A phenylalanine on a helix is the landmark of this site: a flat aromatic ring in a mostly greasy patch on glucose 1-dehydrogenase from bacteria. Here is the target.

Target sequence: MNTSTGLTRFTSPGSGLYAAAKGSVEVFTRYLAKELGARGIRANTIAPGPVNTEFSGDTYIKNPSLKDTIGSYAALGRIGEASDIGGVVASLCTDEMGWVTGQRIEASGGMLL

That ring is F28. V25, L32 and L36 share its neighborhood, and a strand running from R42 to P48 lies within the same site. Charge is scattered around them: R9, R39, R42 and R104 are positive, while D95 is negative. A binder here has both grease and charge to answer.

The binder is a 64-residue minibinder, and each round tests substitutions on the best version so far, the parent sequence. The first parent has no placement on the target that the model trusts.

Starting binder: MKYAALIPLPTSDGYPVMVLFSDPDMTLEELREKAEEAFEEAAEEAGLDEEFDEDSLQIVPVRS

A model of the two together, with the target as the first chain:
Amino acid sequence: MNTSTGLTRFTSPGSGLYAAAKGSVEVFTRYLAKELGARGIRANTIAPGPVNTEFSGDTYIKNPSLKDTIGSYAALGRIGEASDIGGVVASLCTDEMGWVTGQRIEASGGMLL
Amino acid sequence: MKYAALIPLPTSDGYPVMVLFSDPDMTLEELREKAEEAFEEAAEEAGLDEEFDEDSLQIVPVRS
């Protein structure tokens, strides 16, 4: 089996070529939900859009028009706040969401149009 | 009581979080083990040589 990195047709650990691995995470979420579903265990992945966090907030302070510009790409007209993502997580953690498993749940304010 | 594990998954492109829920009979030790297995599988599928950091795992109660 070829496990070498970089210049082969296979992706390598620690390189920028792992950008395609995002799809693998979503596929893995579905397989895990299937494996654990018989036990009533749910598995979902949350994919946030741009969020104003303590660590990203300096960027928007230094570039105030960037926050507005990025927010304009969202259908809801703003970038997210940490509480927007926390609300999605909290909701998924309730029995009311008990039929939701194996999903990629994008929380981006409609960034993908 | 049911619990959920919030597992940051290693990708080059963001920080997706897997939310894995226990059943009432699952111990917290078993939930942590499943979370580590999920992280390791995600890293392997992504071709990343990342180690599971148990300090990044959050376990929260599930509200009914």
């Amino acid at each position: 089996m070829n496990t070498s990195t970089g210049l082969t047709r296979f992706t390598s650990p620690g390189s920028g070529l792992y950008a395609a691995a995002k799809g693998s995470v979503e596929v893995f979420t579905r397989y895990l939900a299937k494996e654990l579903g018989a036990r009533g265990i749910r598995a979902n992945t949350i994919a946030p859009g741009p969020v104003n966090t303590e660590f990203s907030g300096d960027t928007y302070i230094k570039n105030p028009s960037l926050k507005d510009t990025i927010g304009s790409y969202a259908a809801l007209g703003r970038i997210g706040e940490a509480s927007d993502i926390g609300g999605v997580v909290a909701s998924l953690c309730t029995d009311e969401m008990g039929w939701v498993t194996g999903q990629r749940i994008e929380a981006s304010g409609g960034m993908l149009l | 009581m049911k619990y959920a594990a919030l597992i940051p998954l290693p990708t080059s492109d963001g920080y997706p979080v897997m939310v894995l829920f226990s059943d009432p009979d699952m111990t917290l030790e078993e939930l942590r083990e499943k979370a580590e297995e999920a992280f390791e599988e995600a890293a392997e599928e992504a071709g990343l040589d990342e180690e599971f950091d148990e300090d990044s795992l959050q376990i929260v109660p599930v509200r009914s």

Every structure here is a computer prediction, and the calls of better or worse come from scoring those predicted interfaces, not from measured binding.

Q: Where does the variant carrying Y15Q and R63Y land relative to the parent sequence?

A: On par, by prediction. Both binder positions are in loops. Y15Q trades an aromatic ring for a polar side chain, and R63Y trades a positive charge for a ring. Neither version is placed reliably, so there are no contacts to compare. The parent sequence stays as it was.

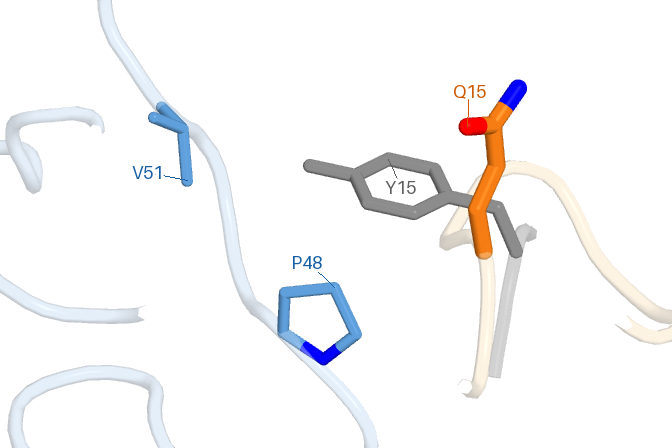
Close-up of Y15Q, with the old side chain in gray, the new one in orange and target residues P48 and V51 in blue. Here and below, any dashes link polar atoms that lie close in one sampled model; the description keeps to bonds found in a majority of the models.

Q: Is binding gained or reduced with A38R, on the binder's first helix?

A: Reduced, the model expects. A tiny nonpolar side chain becomes a long, positively charged one. With no trusted placement before or after, contacts can't explain the drop, though the added bulk and charge may be hard to accommodate. A38 is kept.

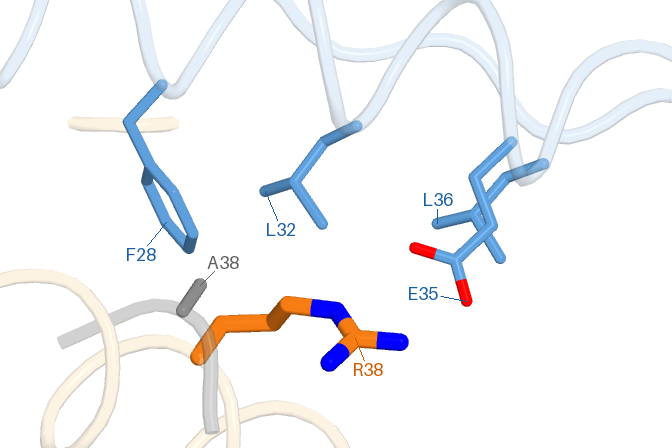
Close-up of A38R, with target residues F28, L32, E35 and L36.

Q: Would ordering D13G plus V62F give me a better binder than I have now?

A: No, an equivalent binder is predicted. D13G removes a negative charge from a loop, and V62F puts a large aromatic ring on the third strand. The model still can't settle where the binder sits, so the tie says little about either residue. Neither substitution is carried forward.

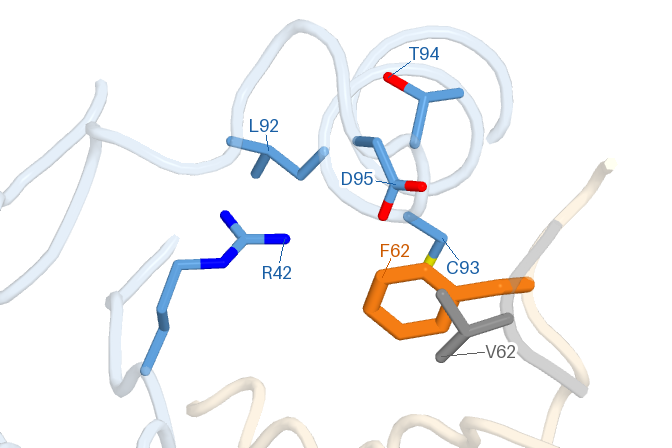
Close-up of V62F, with target residues R42, L92, C93, T94 and D95.

Q: Is the interaction with the target likely to be reinforced by R63K?

A: No, it is likely left as is, according to the prediction. Lysine keeps the positive charge of the arginine in this loop near the binder's end, which may be why little changes. No reliable contacts exist to test that idea. R63 remains.

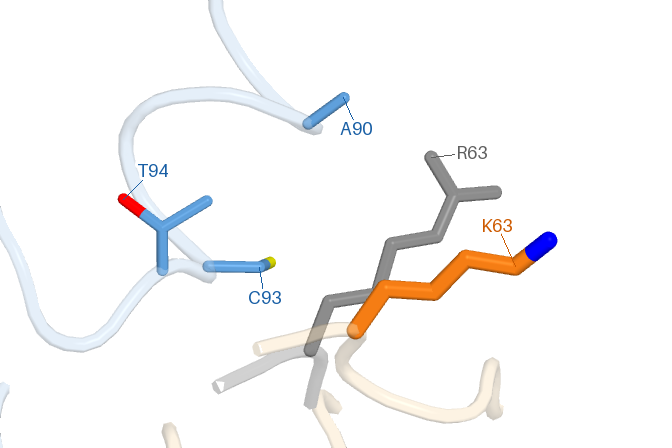
Close-up of R63K, with target residues A90, C93 and T94.

Q: Where does the variant with V17I and D23P land relative to the parent sequence?

A: Above it, in the model's ranking. The binder now has contacts worth reading. I17, on the second strand, makes a backbone-to-backbone hydrogen bond with the target's I46, and P23, in the loop after that strand, rests against G40 and I41. A compact nonpolar proline probably suits that spot better than a charged aspartate, but the two substitutions came together and can't be credited separately. Both join the parent sequence.

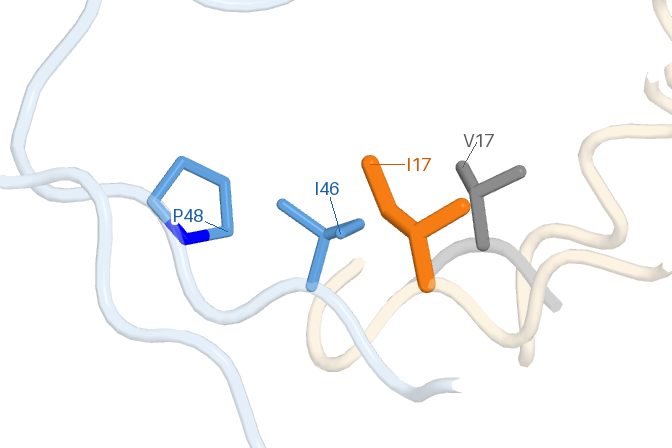
Close-up of V17I, with target residues I46 and P48.

Q: Is binding gained or reduced with K2I and Y3R, side by side on the first strand?

A: Reduced, and by a wide margin in the prediction. In the parent, K2's side chain hydrogen-bonds to the backbone of C93 and forms a salt bridge with D95, while Y3 has no lasting contact. With both changed, the model loses its confident placement. Isoleucine has no charge to offer D95, a likely part of the damage, though Y3R may share the blame. K2 and Y3 are retained.

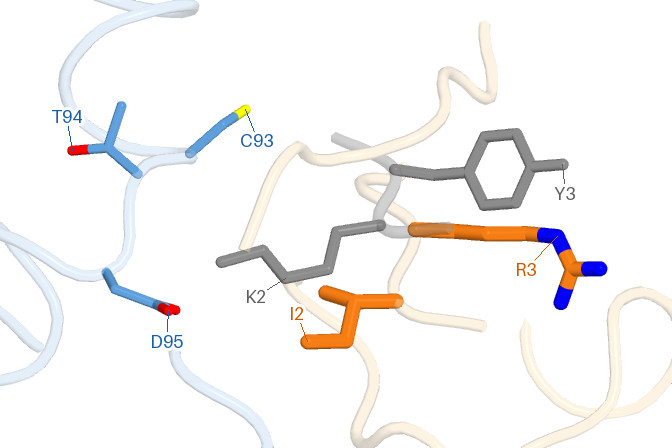
Close-up of K2I and Y3R, with target residues C93, T94 and D95.

Q: Would ordering L20A with F21Y give me a better binder than I have now?

A: No, a worse binder is predicted. Both residues are on the second strand. L20 had rested on I41 and A43; alanine only grazes that area, probably because it is too small to fill it. At 21, the backbone hydrogen bond with R42 survives, but tyrosine touches only R42 and C93, where phenylalanine also reached N44 and L92. The binder also settles differently, and the pair can't be untangled. L20 and F21 stay.

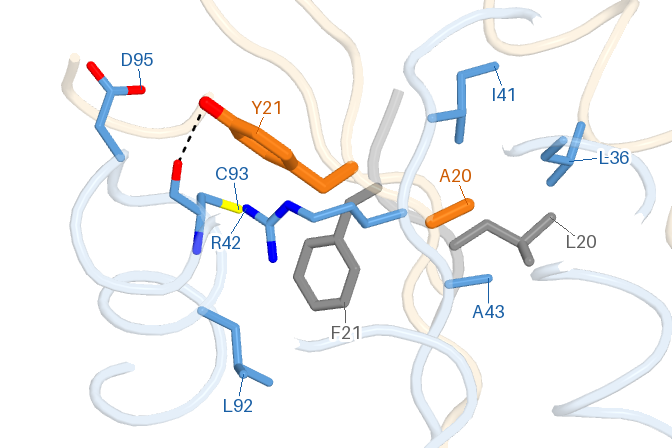
Close-up of L20A and F21Y, with target residues including I41, R42, A43, L92 and C93.

Q: Is the interaction with the target likely to be reinforced by K34I, on the first helix?

A: Yes, likely reinforced, the model says. K34 sat close to R39, positive beside positive. I34 instead nestles against L36, R39 and I41, so relief from repulsion plus new nonpolar contact is a reasonable explanation. The gain comes despite losses elsewhere, including a salt bridge between the binder's D13 and the target's K22. I34 enters the parent sequence.

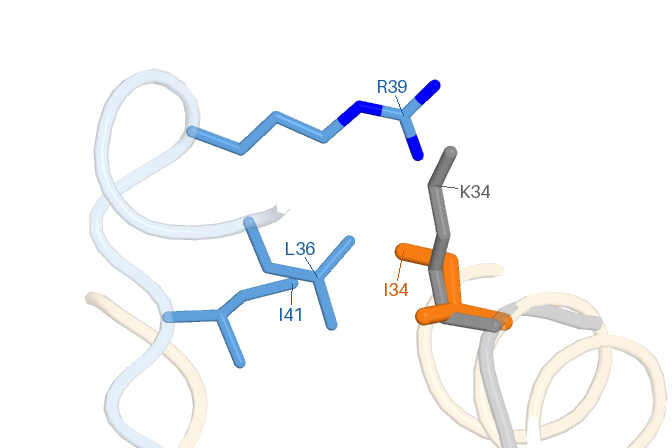
Close-up of K34I, with target residues L36, R39 and I41.

Q: Where does the T11F variant land relative to the parent sequence?

A: On par, as predicted. T11, in a loop, only grazes V25. Phenylalanine spreads across Y18, A21, K22 and V25, and the salt bridge from D13 to K22 returns. That is much more contact for no predicted benefit, and the contacts alone don't say why. T11 is kept.

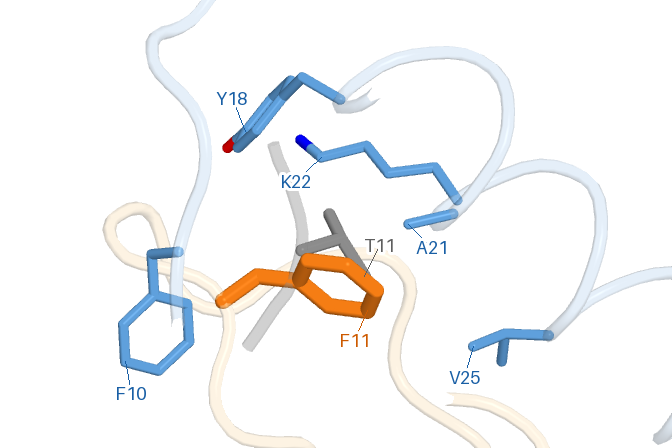
Close-up of T11F, with the old binder laid onto the new pose and target residues F10, Y18, A21, K22 and V25.

Q: Is binding gained or reduced with A46G, toward the end of the first helix?

A: Neither; the model sees it as unchanged. A46 lightly brushes F10 and Y18, while G46 lightly brushes A20 and S24. Swapping one tiny side chain for none at all probably matters little where contact is this faint. A46 remains.

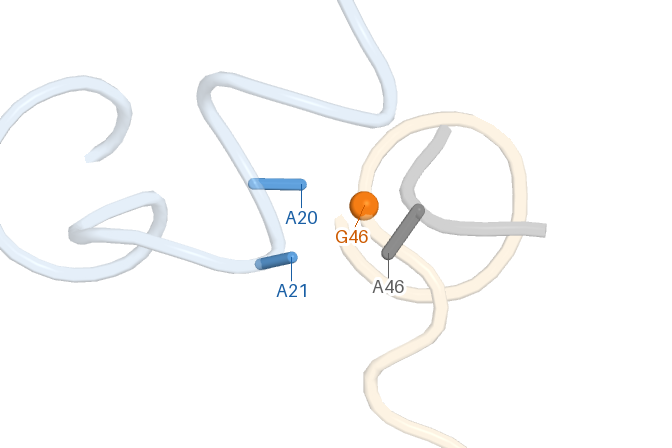
Close-up of A46G, with target residues A20 and A21.

Q: Would ordering M26V give me a better binder than I have now?

A: Yes, a better binder, if the prediction holds. In the loop leading into the first helix, both methionine and valine lie against I41, so that contact doesn't explain the improvement. The binder does shift, and its E30 gains a salt bridge with R39, while L9 lets go of V25. The new pairing of opposite charges may be what helps. V26 becomes part of the parent sequence.

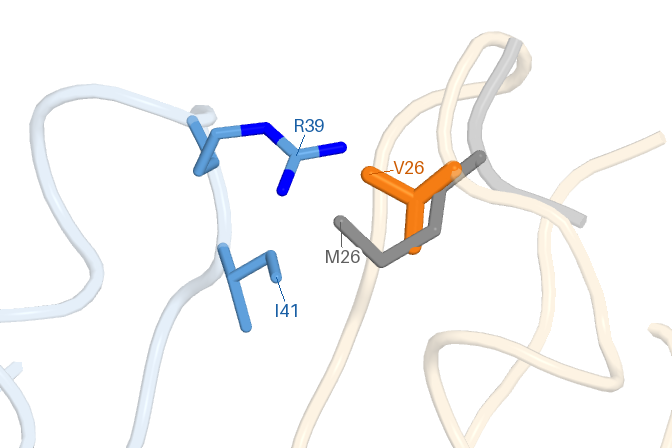
Close-up of M26V, with the old binder laid onto the new pose and target residues R39 and I41.

Q: Is the interaction with the target likely to be reinforced by E41Q, on the first helix?

A: No, likely left as is, in the model's view. E41 lies against F28. Glutamine keeps that contact and adds R9 and F10, yet the ranking doesn't move. The two side chains are nearly the same size, so contact with the ring probably doesn't depend on the charge. E41 is retained.

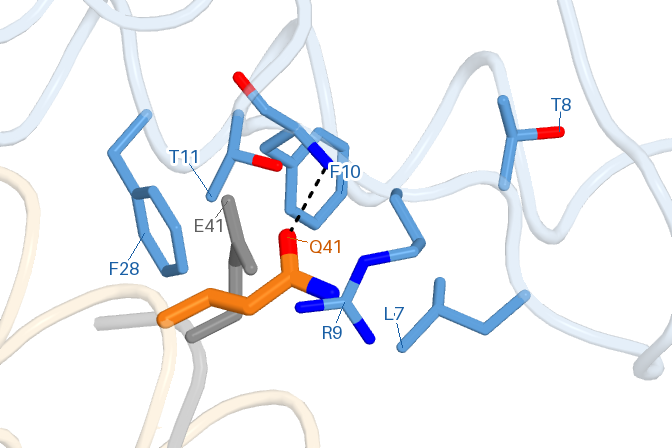
Close-up of E41Q, with target residues including R9, F10 and F28.

Q: Where does the E36N variant land relative to the parent sequence?

A: Below it, the model predicts. This helix position has no lasting contact with the target as either glutamate or asparagine. The substitution removes a negative charge and shortens the side chain, but nothing at the interface accounts for the decline. E36 stays.

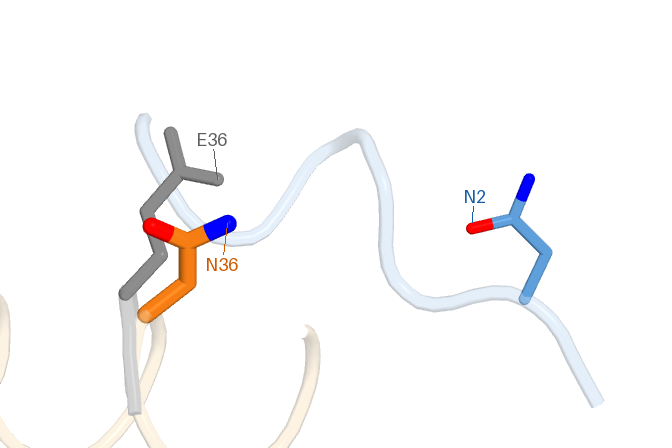
Close-up of E36N, with target residue N2.

Q: Is binding gained or reduced with E37S, the next residue along that helix?

A: Neither; it's predicted to be unchanged. E37 has no steady partner on the target, while S37 settles against L7. A small polar side chain probably gains little from a leucine, which would fit the flat result. E37 is kept.

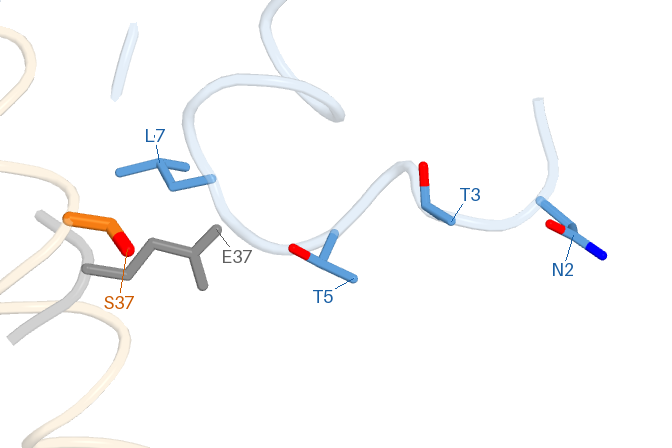
Close-up of E37S, with target residues N2, T3, T5 and L7.

Q: Would ordering P23L give me a better binder than I have now?

A: No, a far worse binder is predicted. P23 touches G40 and I41 from its loop. L23 keeps I41 but loses G40, the binder shifts, and V19 comes away from V89. Leucine is nonpolar too, so grease alone isn't enough here; its larger, more flexible side chain may fit less well than proline's compact ring. P23 remains.

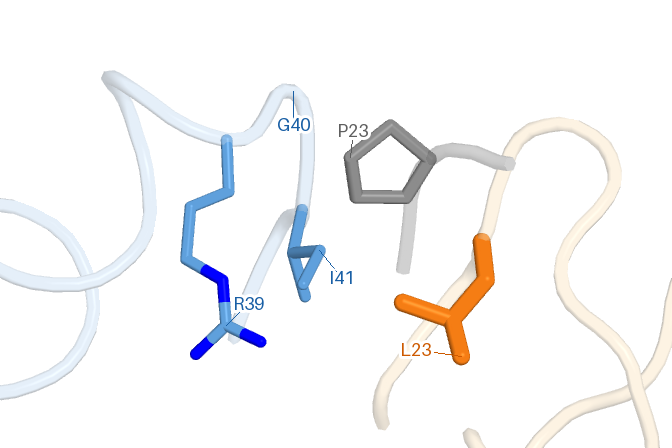
Close-up of P23L, with target residues R39, G40 and I41.

Q: Is the interaction with the target likely to be reinforced by M18I, on the second strand?

A: No, likely undermined, and the predicted loss is large. M18 reaches F28 and L32. I18 touches V25 instead, and the whole binder settles differently. New contacts appear elsewhere, including K2's hydrogen bond to the backbone of C93, but they don't rescue the ranking. Isoleucine is shorter than methionine, which may be why it misses the F28 and L32 pair. M18 stays.

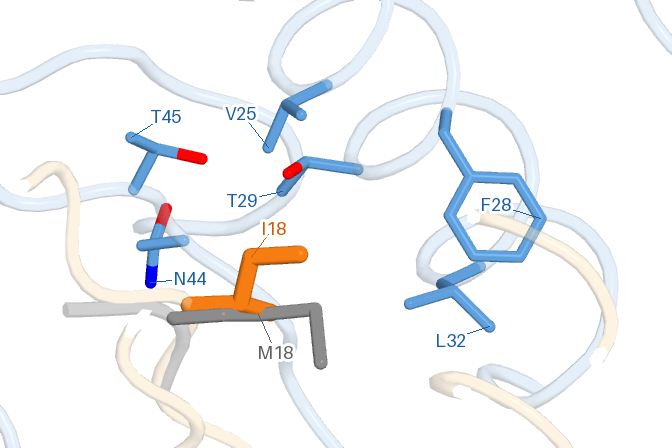
Close-up of M18I, with target residues including V25, F28 and L32.

Q: Where does the F21V variant land relative to the parent sequence?

A: Above it, by prediction. Valine keeps everything phenylalanine had on this strand: the backbone hydrogen bond with R42 and the contact with R42 and C93. V19 even loses V89. The contacts therefore don't explain the gain, though a smaller nonpolar side chain evidently suffices in the model. V21 joins the parent sequence.

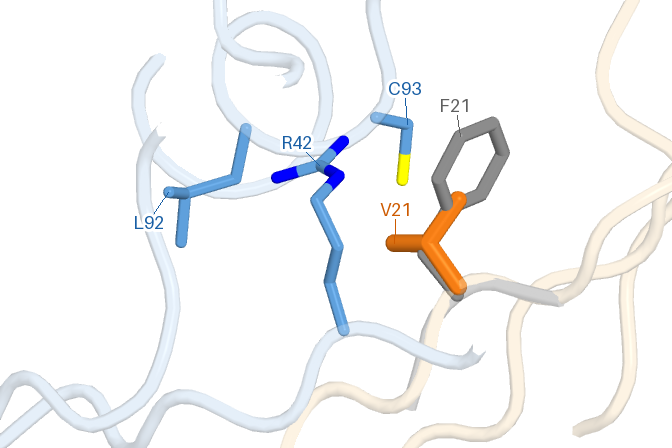
Close-up of F21V, with target residues R42, L92 and C93.

Q: Is binding gained or reduced with S12P, in the loop before the second strand?

A: Neither; the model calls it unchanged. S12 just grazes S24, and P12 just grazes A21. Around it, M18 trades T45 for F28 and T29, P16 picks up T45, and A38 loses L32. With so light a touch at position 12 itself, a flat result is unsurprising. S12 is kept.

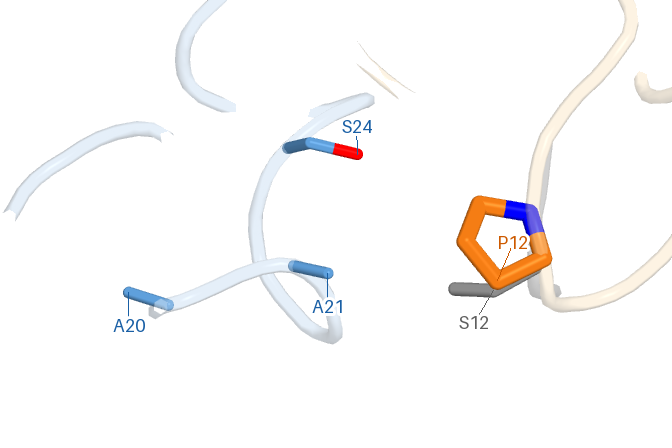
Close-up of S12P, with target residues A20, A21 and S24.

Q: Would ordering E41Q, now tried on the newer parent sequence, give me a better binder than I have now?

A: No, an equivalent binder is predicted. Glutamate and glutamine both rest on F28, and this time glutamine adds no other partner. As before, the contact with the ring seems indifferent to the charge. E41 stays.

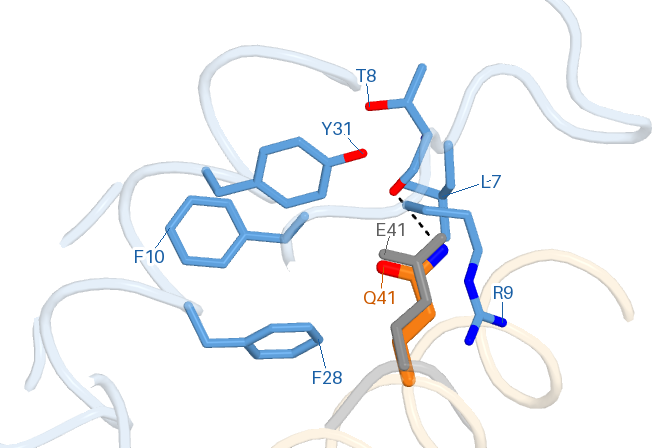
Close-up of E41Q on the later parent, with target residues including R9, F10, F28 and Y31.

The overall best is the parent sequence as F21V left it, carrying V17I, F21V, D23P, M26V and K34I. It is predicted to be far better than the starting binder, with a confidently modelled interface.

Final binder: MKYAALIPLPTSDGYPIMVLVSPPDVTLEELREIAEEAFEEAAEEAGLDEEFDEDSLQIVPVRS

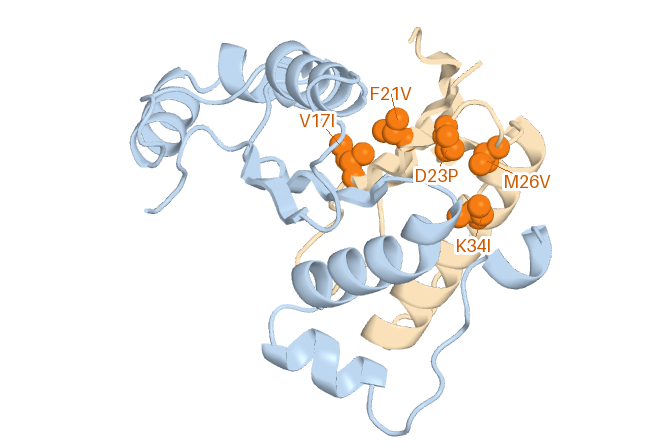
The whole final complex, with the target in pale blue, the binder in pale orange and the side chains that differ from the start as orange spheres.

So what does this target want? The predictions favor a binder strand, residues 17 to 21, lying along the target's R42 to I46 stretch and held by backbone hydrogen bonds. Within it, position 18 calls for methionine, which touches L32 and T45 in the final model; isoleucine is strongly disfavored. Position 21 does better with valine than phenylalanine. Leucine at 20 looks worth keeping, though alanine was tried there only alongside F21Y.

Next to the strand, position 23 favors proline over leucine, and position 26 favors valine over methionine, both beside I41. On the helix, position 34 wants a nonpolar side chain against L36, not a lysine near R39. Small A38 rests on L32, and arginine there is disfavored.

Charge belongs at the edges, opposite its partner: K2 with D95, D13 with R104, E30 with R39 and E44 with R9. Of these, K2 has the strongest support, though it was changed only together with Y3. E30 and E44 were never varied, and D13 was varied only before a trusted placement existed.

What the predictions advise against is positive charge near R39, losing the lysine that answers D95, and assuming that more contact means better binding: T11F gained plenty and went nowhere. E36 is worth leaving alone too, even though the contacts don't show why.